Designing a minibinder against a Winogradskyella sediminis glycosyl transferase

The target was a family 2 glycosyl transferase from Winogradskyella sediminis, possibly a single domain of it.

Target sequence: MHVGLIIVFNHFKDSQLKSDFITSLKALHNIKICLVCNSNDDIVLEQLNEIAYHGDHIAVVSTKRTKSTSSAVKAGARYVYNHYNLKYVGYIADFSSLESFEFVKKFESHQQTIITLIKEEIAAKKVKQTYYQSLFSIPKHLDKVLAMSQKIS

Starting binder, 88 residues: QYLFDFLRKAGNKDEIFAQAKYATKKMIKVMKDPELKAELKEKLDAYEKYRAAKEAAGDDEEDDEDVEDARFDAIDAYIFLYLVKENQ

Backbone model:
Amino acid sequence: MHVGLIIVFNHFKDSQLKSDFITSLKALHNIKICLVCNSNDDIVLEQLNEIAYHGDHIAVVSTKRTKSTSSAVKAGARYVYNHYNLKYVGYIADFSSLESFEFVKKFESHQQTIITLIKEEIAAKKVKQTYYQSLFSIPKHLDKVLAMSQKIS
Amino acid sequence: QYLFDFLRKAGNKDEIFAQAKYATKKMIKVMKDPELKAELKEKLDAYEKYRAAKEAAGDDEEDDEDVEDARFDAIDAYIFLYLVKENQ
Repeated sequence: MHVGLIIVFNHFKDSQLKSDFITSLKALHNIKICLVCNSNDDIVLEQLNEIAYHGDHIAVVSTKRTKSTSSAVKAGARYVYNHYNLKYVGYIADFSSLESFEFVKKFESHQQTIITLIKEEIAAKKVKQTYYQSLFSIPKHLDKVLAMSQKIS
Repeated sequence: QYLFDFLRKAGNKDEIFAQAKYATKKMIKVMKDPELKAELKEKLDAYEKYRAAKEAAGDDEEDDEDVEDARFDAIDAYIFLYLVKENQ
């Protein structure tokens, strides 16, 4: 199954990139990863390019200037559409080194459950979704999955 | 799907999007489902943004990234209109 993961970096600094995060991204061999630099900062772009160097499944897109979060996610989505043929594309709209590291780990662990939930959401729609409408928020869907497992406590 | 790729290659996009903008406005007025109505309103601006991006780019419109981005957005909006019509 071919899944895409868009991660938008709006305000990231060098000291926030941890080797565990990079290792986690490299380990996701079956997922196409698109890192979006939504910043004027060349240091951020250089860091993202370094990550992408270590994985053939990791690409970098730059918005060239700071745009809205929605526009940055769409920039990644357009790249993914143009370069791959993927069935599911999820996104993290605002990278935070602590939260996004946990989201990537949790996404890996719950990937099948999230995809099942997405399939159910698609089946319940009255109108089929366009490509942009089919993009799903990783944090939002992780919250749904975890809430479901914690419902009885 | 191939509708998206077909529209990317179409030579009459300006006419298609002008008609889609008009059709979207009409559908918003009669749409009963509040979720679909809100989605139609959200998509409506894509056609004008495409026109504006082309005007701003002038002679360089085919090589301009903002024009390409706006074109993608307008095609996505047109496909939503098509899907809503198909469901009606």

The site combined a helical face around the target's R78 and Y81, nearby lysines, and a loop running through V127 and T130 into Y132 and Q133. The binder met it mainly with helix 4. Every structure and binding outcome here was computed, not measured.

In trial 1, F72L+F80N was predicted to impair binding severely. The binder's F72 had rested against the target's R78, Y81, Y131 and Y132, and its F80 against T130 and Q133. The variant had no reliable pose. Losing broad aromatic surfaces could explain that, though neither substitution was tested alone.

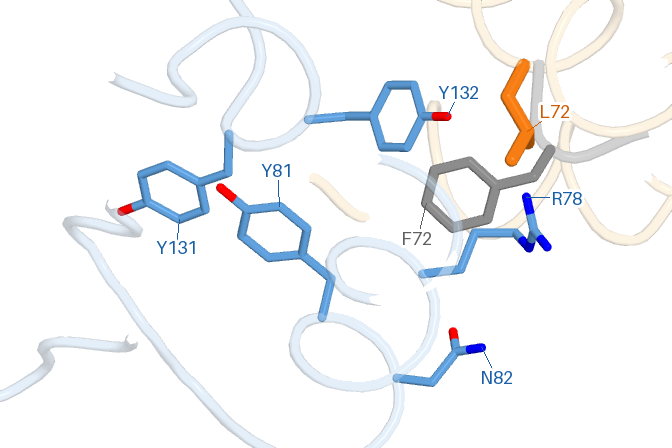
F72L near the target's R78, Y81 and Y132, with the old side chain gray, the new one orange and target residues blue. These views use one predicted model apiece and draw its polar contacts as dashes; the discussion ignores those that don't recur across predictions.

In trial 2, the E65A+D66N+N87L variant showed far poorer predicted binding. The binder's E65 and D66 had formed salt bridges with the target's K64 and K67, while its N87 lay against V127. No dependable complex emerged, perhaps because neutral side chains could not replace those charge pairs.

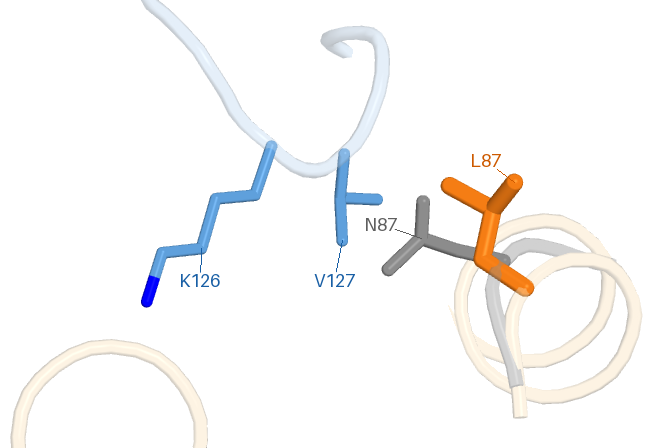
N87L beside the target's K126 and V127, overlaid on the parent's pose.

Against the parent sequence, still the starting design, E65K in trial 3 lost on predicted binding by a wide margin. It put a positive charge where glutamate had paired with the target's K64, and the binder could not be placed with confidence. This position seemed to need an acid.

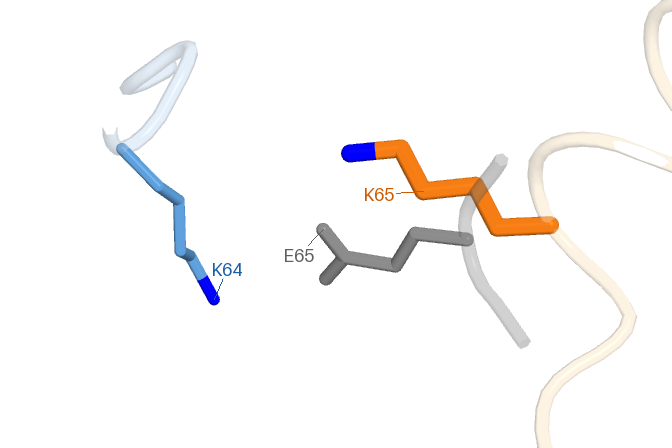
E65K beside the target's K64, overlaid on the parent's pose.

In trial 4, E39I+D66A was a stronger predicted binder and became the parent sequence. On helix 3, a hydrogen bond to the target's Q133 gave way to a glancing touch from isoleucine. Alanine at binder position 66 gave up the salt bridge to the target's K67. These lost contacts did not explain the gain.

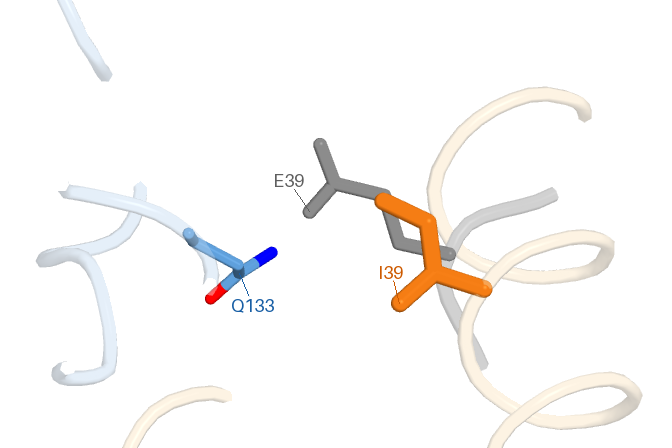
E39I next to the target's Q133.

For E65L+V84L in trial 5, the takeaway was that modelled binding deteriorated sharply. The binder's L84 packed against the target's V127, which valine had only grazed. However, L65 had no lasting contact in place of the K64 salt bridge, and the binder's D76 lost a hydrogen bond to the target's Y132 backbone. Given E65K, the missing acid was the likelier cause.

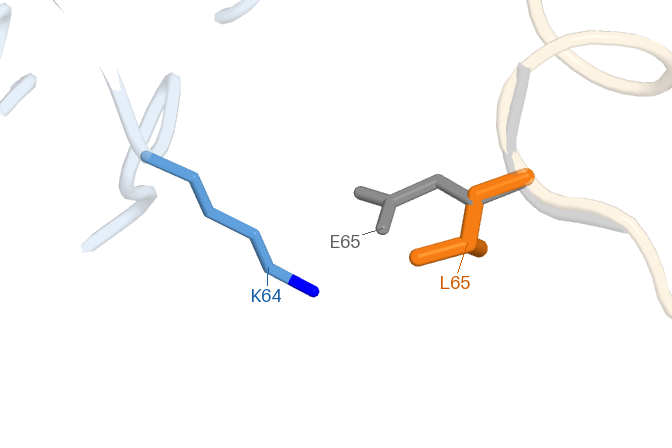
E65L near the target's K64.

In trial 6, F72W was predicted to improve binding, and it was carried forward. Tryptophan kept the packing against the target's R78, Y81 and Y132, though not Y131. Around it, the binder's E65 switched from K64 to the target's R78, its E68 packed against that arginine, and its D69 gained a hydrogen bond to S71. The binder's D73 lost its bonds to R78 and Y132. The larger ring plausibly suited this patch, since flat aromatics pack well against both tyrosine and arginine.

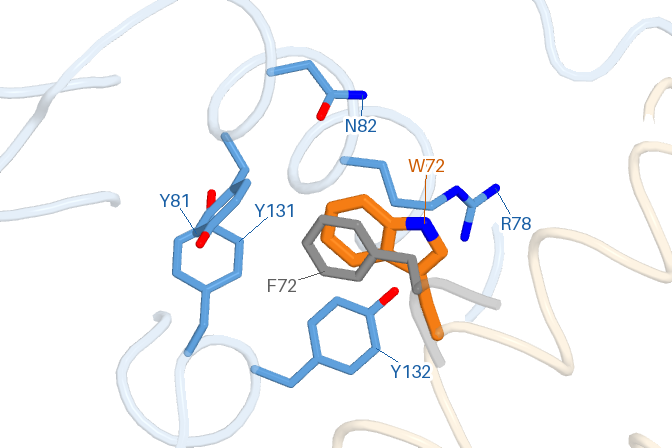
F72W among the target's R78, Y81, N82, Y131 and Y132.

In trial 7, the D33G+E35F variant showed much poorer computed binding, with no trustworthy pose. The binder's loop residue D33 had formed a salt bridge with the target's K126, and its E35 had brushed K125. Removing acids beside these lysines may have hurt, as may the added flexibility of glycine.

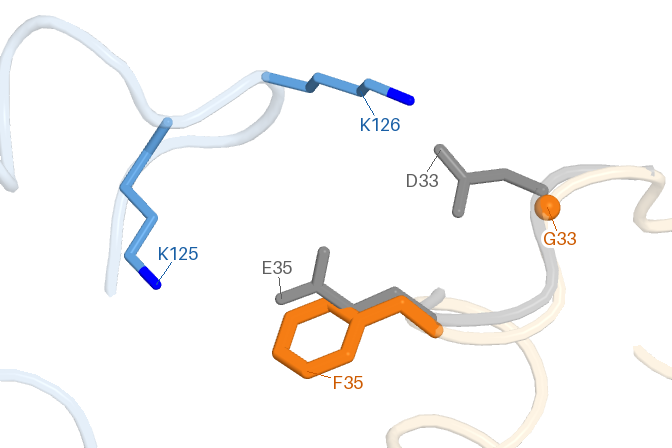
D33G+E35F near the target's K125 and K126, overlaid on the parent's pose.

Against the parent sequence, K25E+I39E+L83E in trial 8 lost heavily on modelled binding, and its pose was uncertain. The binder's K25 had made no stable contact, I39E restored the starting residue, and L83 had packed against the target's K128. Glutamate might seem a natural partner for lysine, but leucine may have been using the greasy stem of that side chain. The individual effects were not separated.

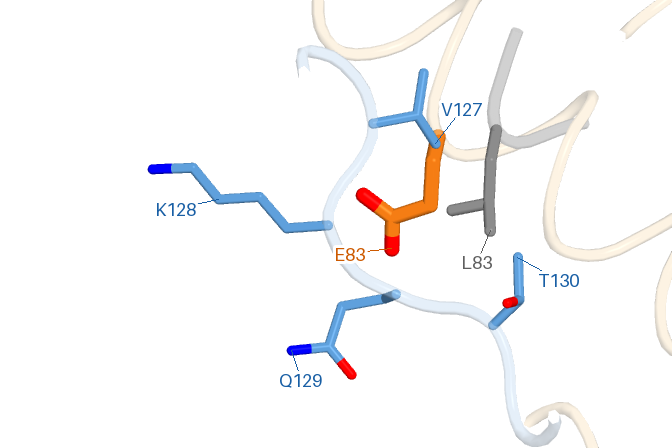
L83E beside the target's V127, K128, Q129 and T130.

In trial 9, D5L+A66D+E86K was a stronger predicted binder and became the parent sequence. Where alanine had just touched the target's K67, the restored aspartate formed salt bridges with both R65 and K67. The binder's L5 gave up a hydrogen bond to the target's Y81, and position 86 had no persistent contact before or after. The new charge pairs were the most visible explanation, although no variant isolated them.

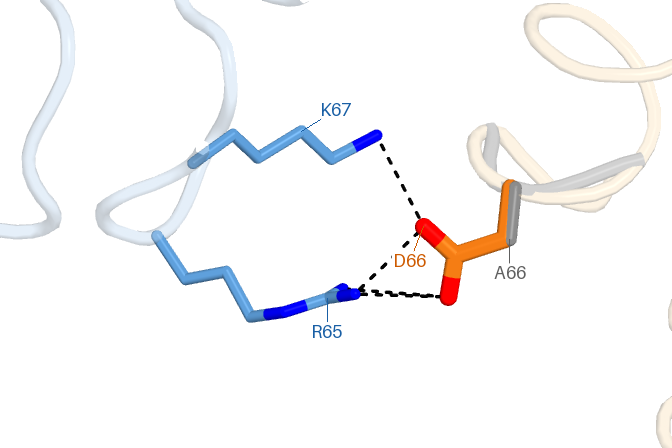
A66D facing the target's R65 and K67.

With D69T+L83I in trial 10, modelled binding deteriorated greatly. The binder's D69 had hydrogen-bonded to the target's S71 and formed a salt bridge with R78, whereas threonine kept only a hydrogen bond to R78. The binder's I83 added packing on the target's V127 to that on K128, while its V84 lost hold of V127. A neutral hydroxyl was plausibly a poor replacement for a carboxylate beside arginine.

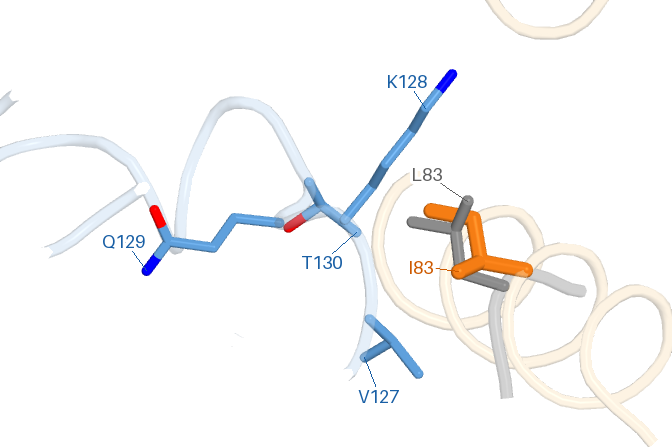
L83I alongside the target's V127, K128, Q129 and T130.

In trial 11, D76Y was expected to impair binding drastically. The binder's D76 had hydrogen-bonded to the target's T130 and nestled against T130 and Y132. Tyrosine gave no credible pose, suggesting that a bulky ring could not stand in for a compact, charged hydrogen-bond acceptor.

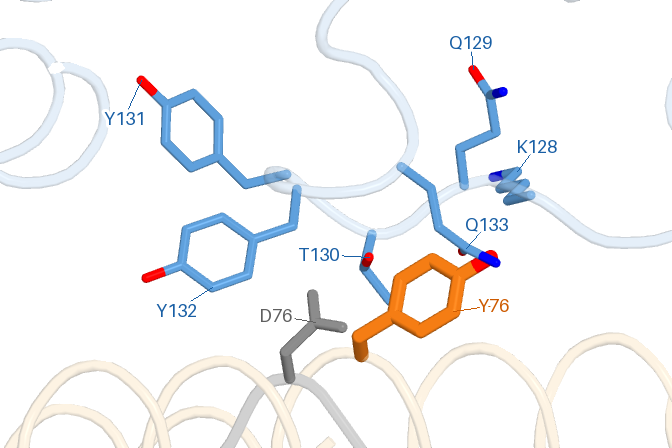
D76Y against the target's K128 to Q133 stretch, overlaid on the parent's pose.

In trial 12, the R8K+I79T+L83I variant showed essentially unchanged predicted binding and was not kept. The binder's K8 preserved the hydrogen bond to the target's N82, and its T79 still packed on T130, perhaps because threonine branches like isoleucine. The binder's I83 again took over V127 from V84, and its D33 gained packing on the target's K126.

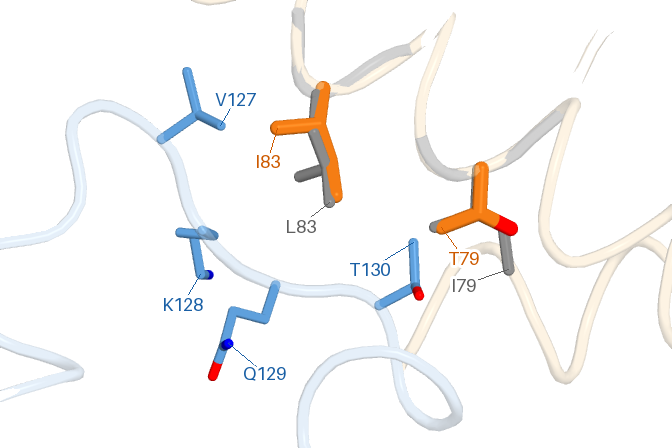
L83I and I79T along the target's loop from V127 to T130.

Against the parent sequence, L83I alone in trial 13 roughly tied on computed binding. Isoleucine kept the contact with the target's K128 and reached V127, which the binder's V84 released, so the packing seemed merely redistributed. This pointed to D69T as the source of the loss in trial 10.

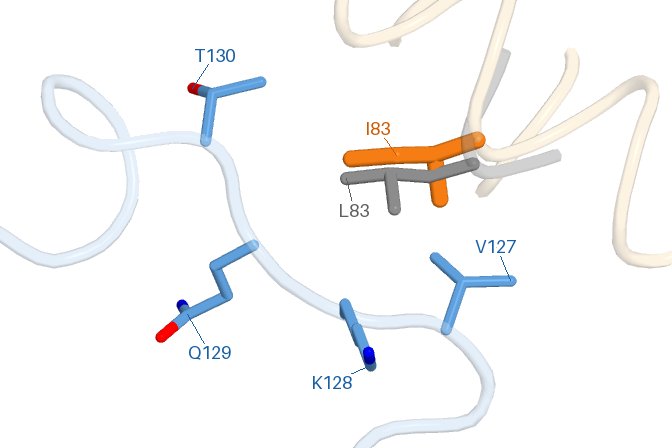
L83I near the target's V127 and K128.

In trial 14, D76S+L83I was a far weaker predicted binder, with no convincing pose. Since L83I had been tolerated alone, serine was the probable cause. It can form hydrogen bonds, but is shorter than aspartate and uncharged, and apparently could not reproduce the fit against the target's T130 and Y132.

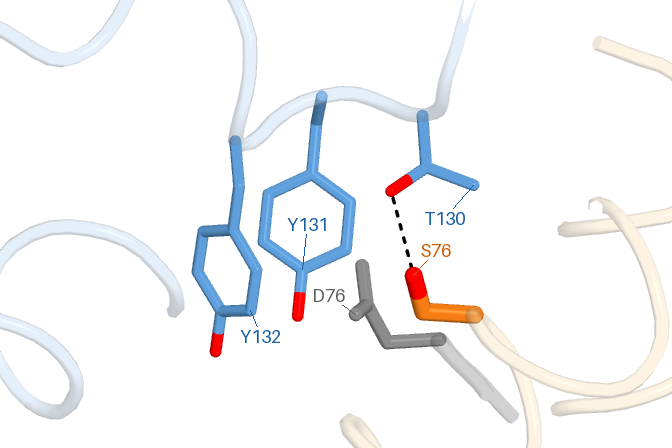
D76S by the target's T130, Y131 and Y132.

For D76G in trial 15, computed binding deteriorated steeply, and the placement was again unreliable. Glycine removed the side chain that had engaged the target's T130 and Y132, and may also have loosened helix 4. Excess bulk therefore could not be the only problem at this position.

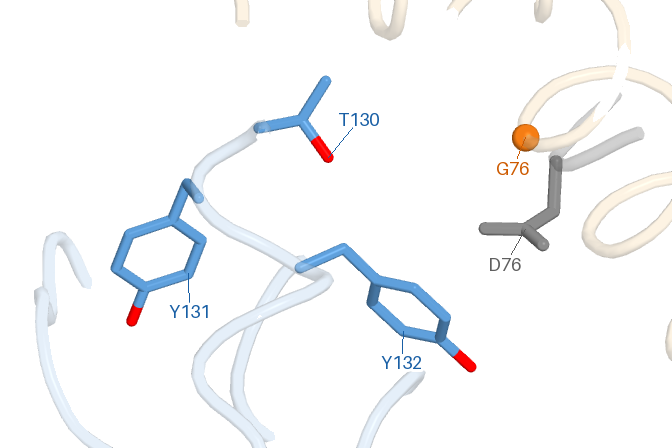
D76G opposite the target's T130, Y131 and Y132.

In trial 16, R8K made no real difference to predicted binding. On helix 1, lysine hydrogen-bonded to the target's N82 just as arginine had, so either long donor seemed adequate.

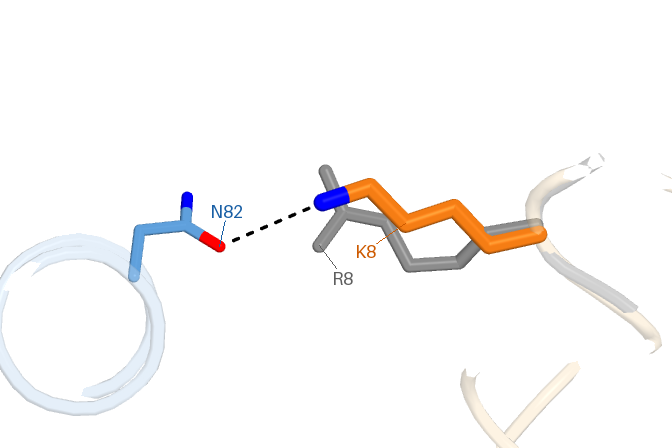
R8K next to the target's N82.

In trial 17, the I39L variant showed about the same predicted binding as the parent sequence, which was retained. Both isomers only skimmed the target's Q133, so their shape presumably mattered little. The binder's V84 lost its packing on the target's V127 without evident cost.

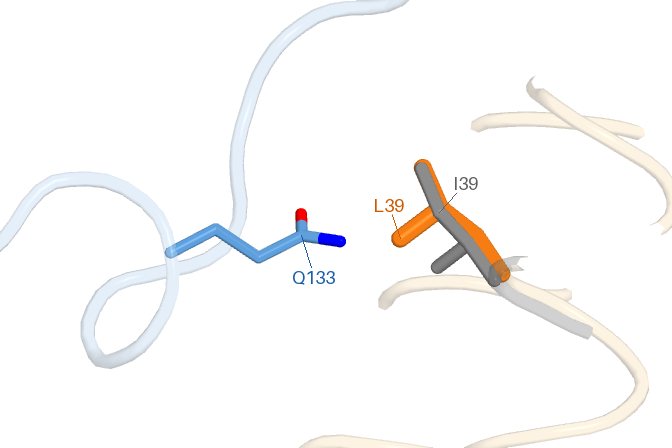
I39L beside the target's Q133.

Against the parent sequence, D69S+D76F in trial 18 lost on modelled binding by a large margin, leaving no well-defined pose. It removed both the acid that engaged the target's S71 and R78 and the one that held T130. Earlier trials suggested that either loss could have been enough.

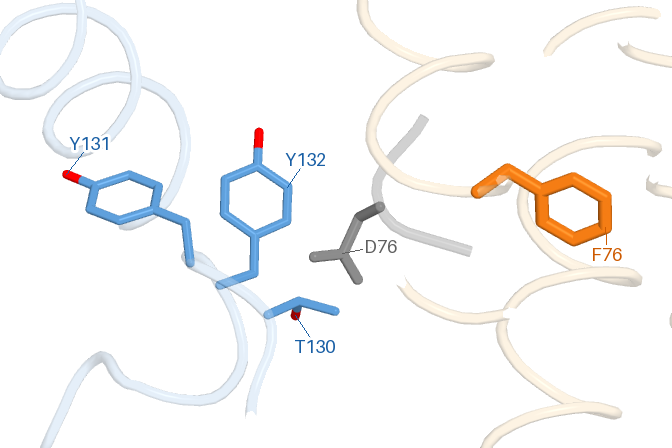
D76F against the target's T130, Y131 and Y132, overlaid on the parent's pose.

The best design came from trial 9 and carried D5L+E39I+F72W+E86K relative to the start, with D66 restored. It had a confidently modelled interface and was predicted to bind far better than the starting design.

Final sequence: QYLFLFLRKAGNKDEIFAQAKYATKKMIKVMKDPELKAILKEKLDAYEKYRAAKEAAGDDEEDDEDVEDARWDAIDAYIFLYLVKKNQ

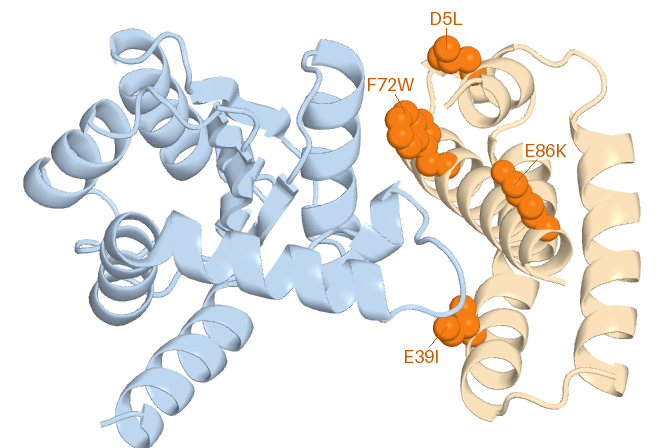
The final complex, with the target pale blue, the binder pale orange and side chains that differ from the start as orange spheres.

The predictions favored a binder whose helix 4 presented acids around a large aromatic. Tryptophan at binder position 72, against the target's R78, Y81, N82 and Y132, was the only gain traced to a single substitution. Aspartate at binder position 76, against the target's T130 and Y132, appeared essential, as every replacement tried, small or large, fared far worse. The binder's E65 and D69 were best left acidic for the target's R78. Its D66 paired with R65 and K67, although a design with alanine there had also advanced.

Along the target's loop, the models favored keeping the binder's D33 opposite K126, F80 against T130 and Q133, and leucine or isoleucine at 83 against K128, though the evidence for D33 and F80 came only from combined substitutions. There was latitude for arginine or lysine at binder position 8, isoleucine or leucine at 39, and apparently threonine at 79. The clearest things to avoid were replacing the binder's D76 and neutralizing or reversing the charges at 65 and 69.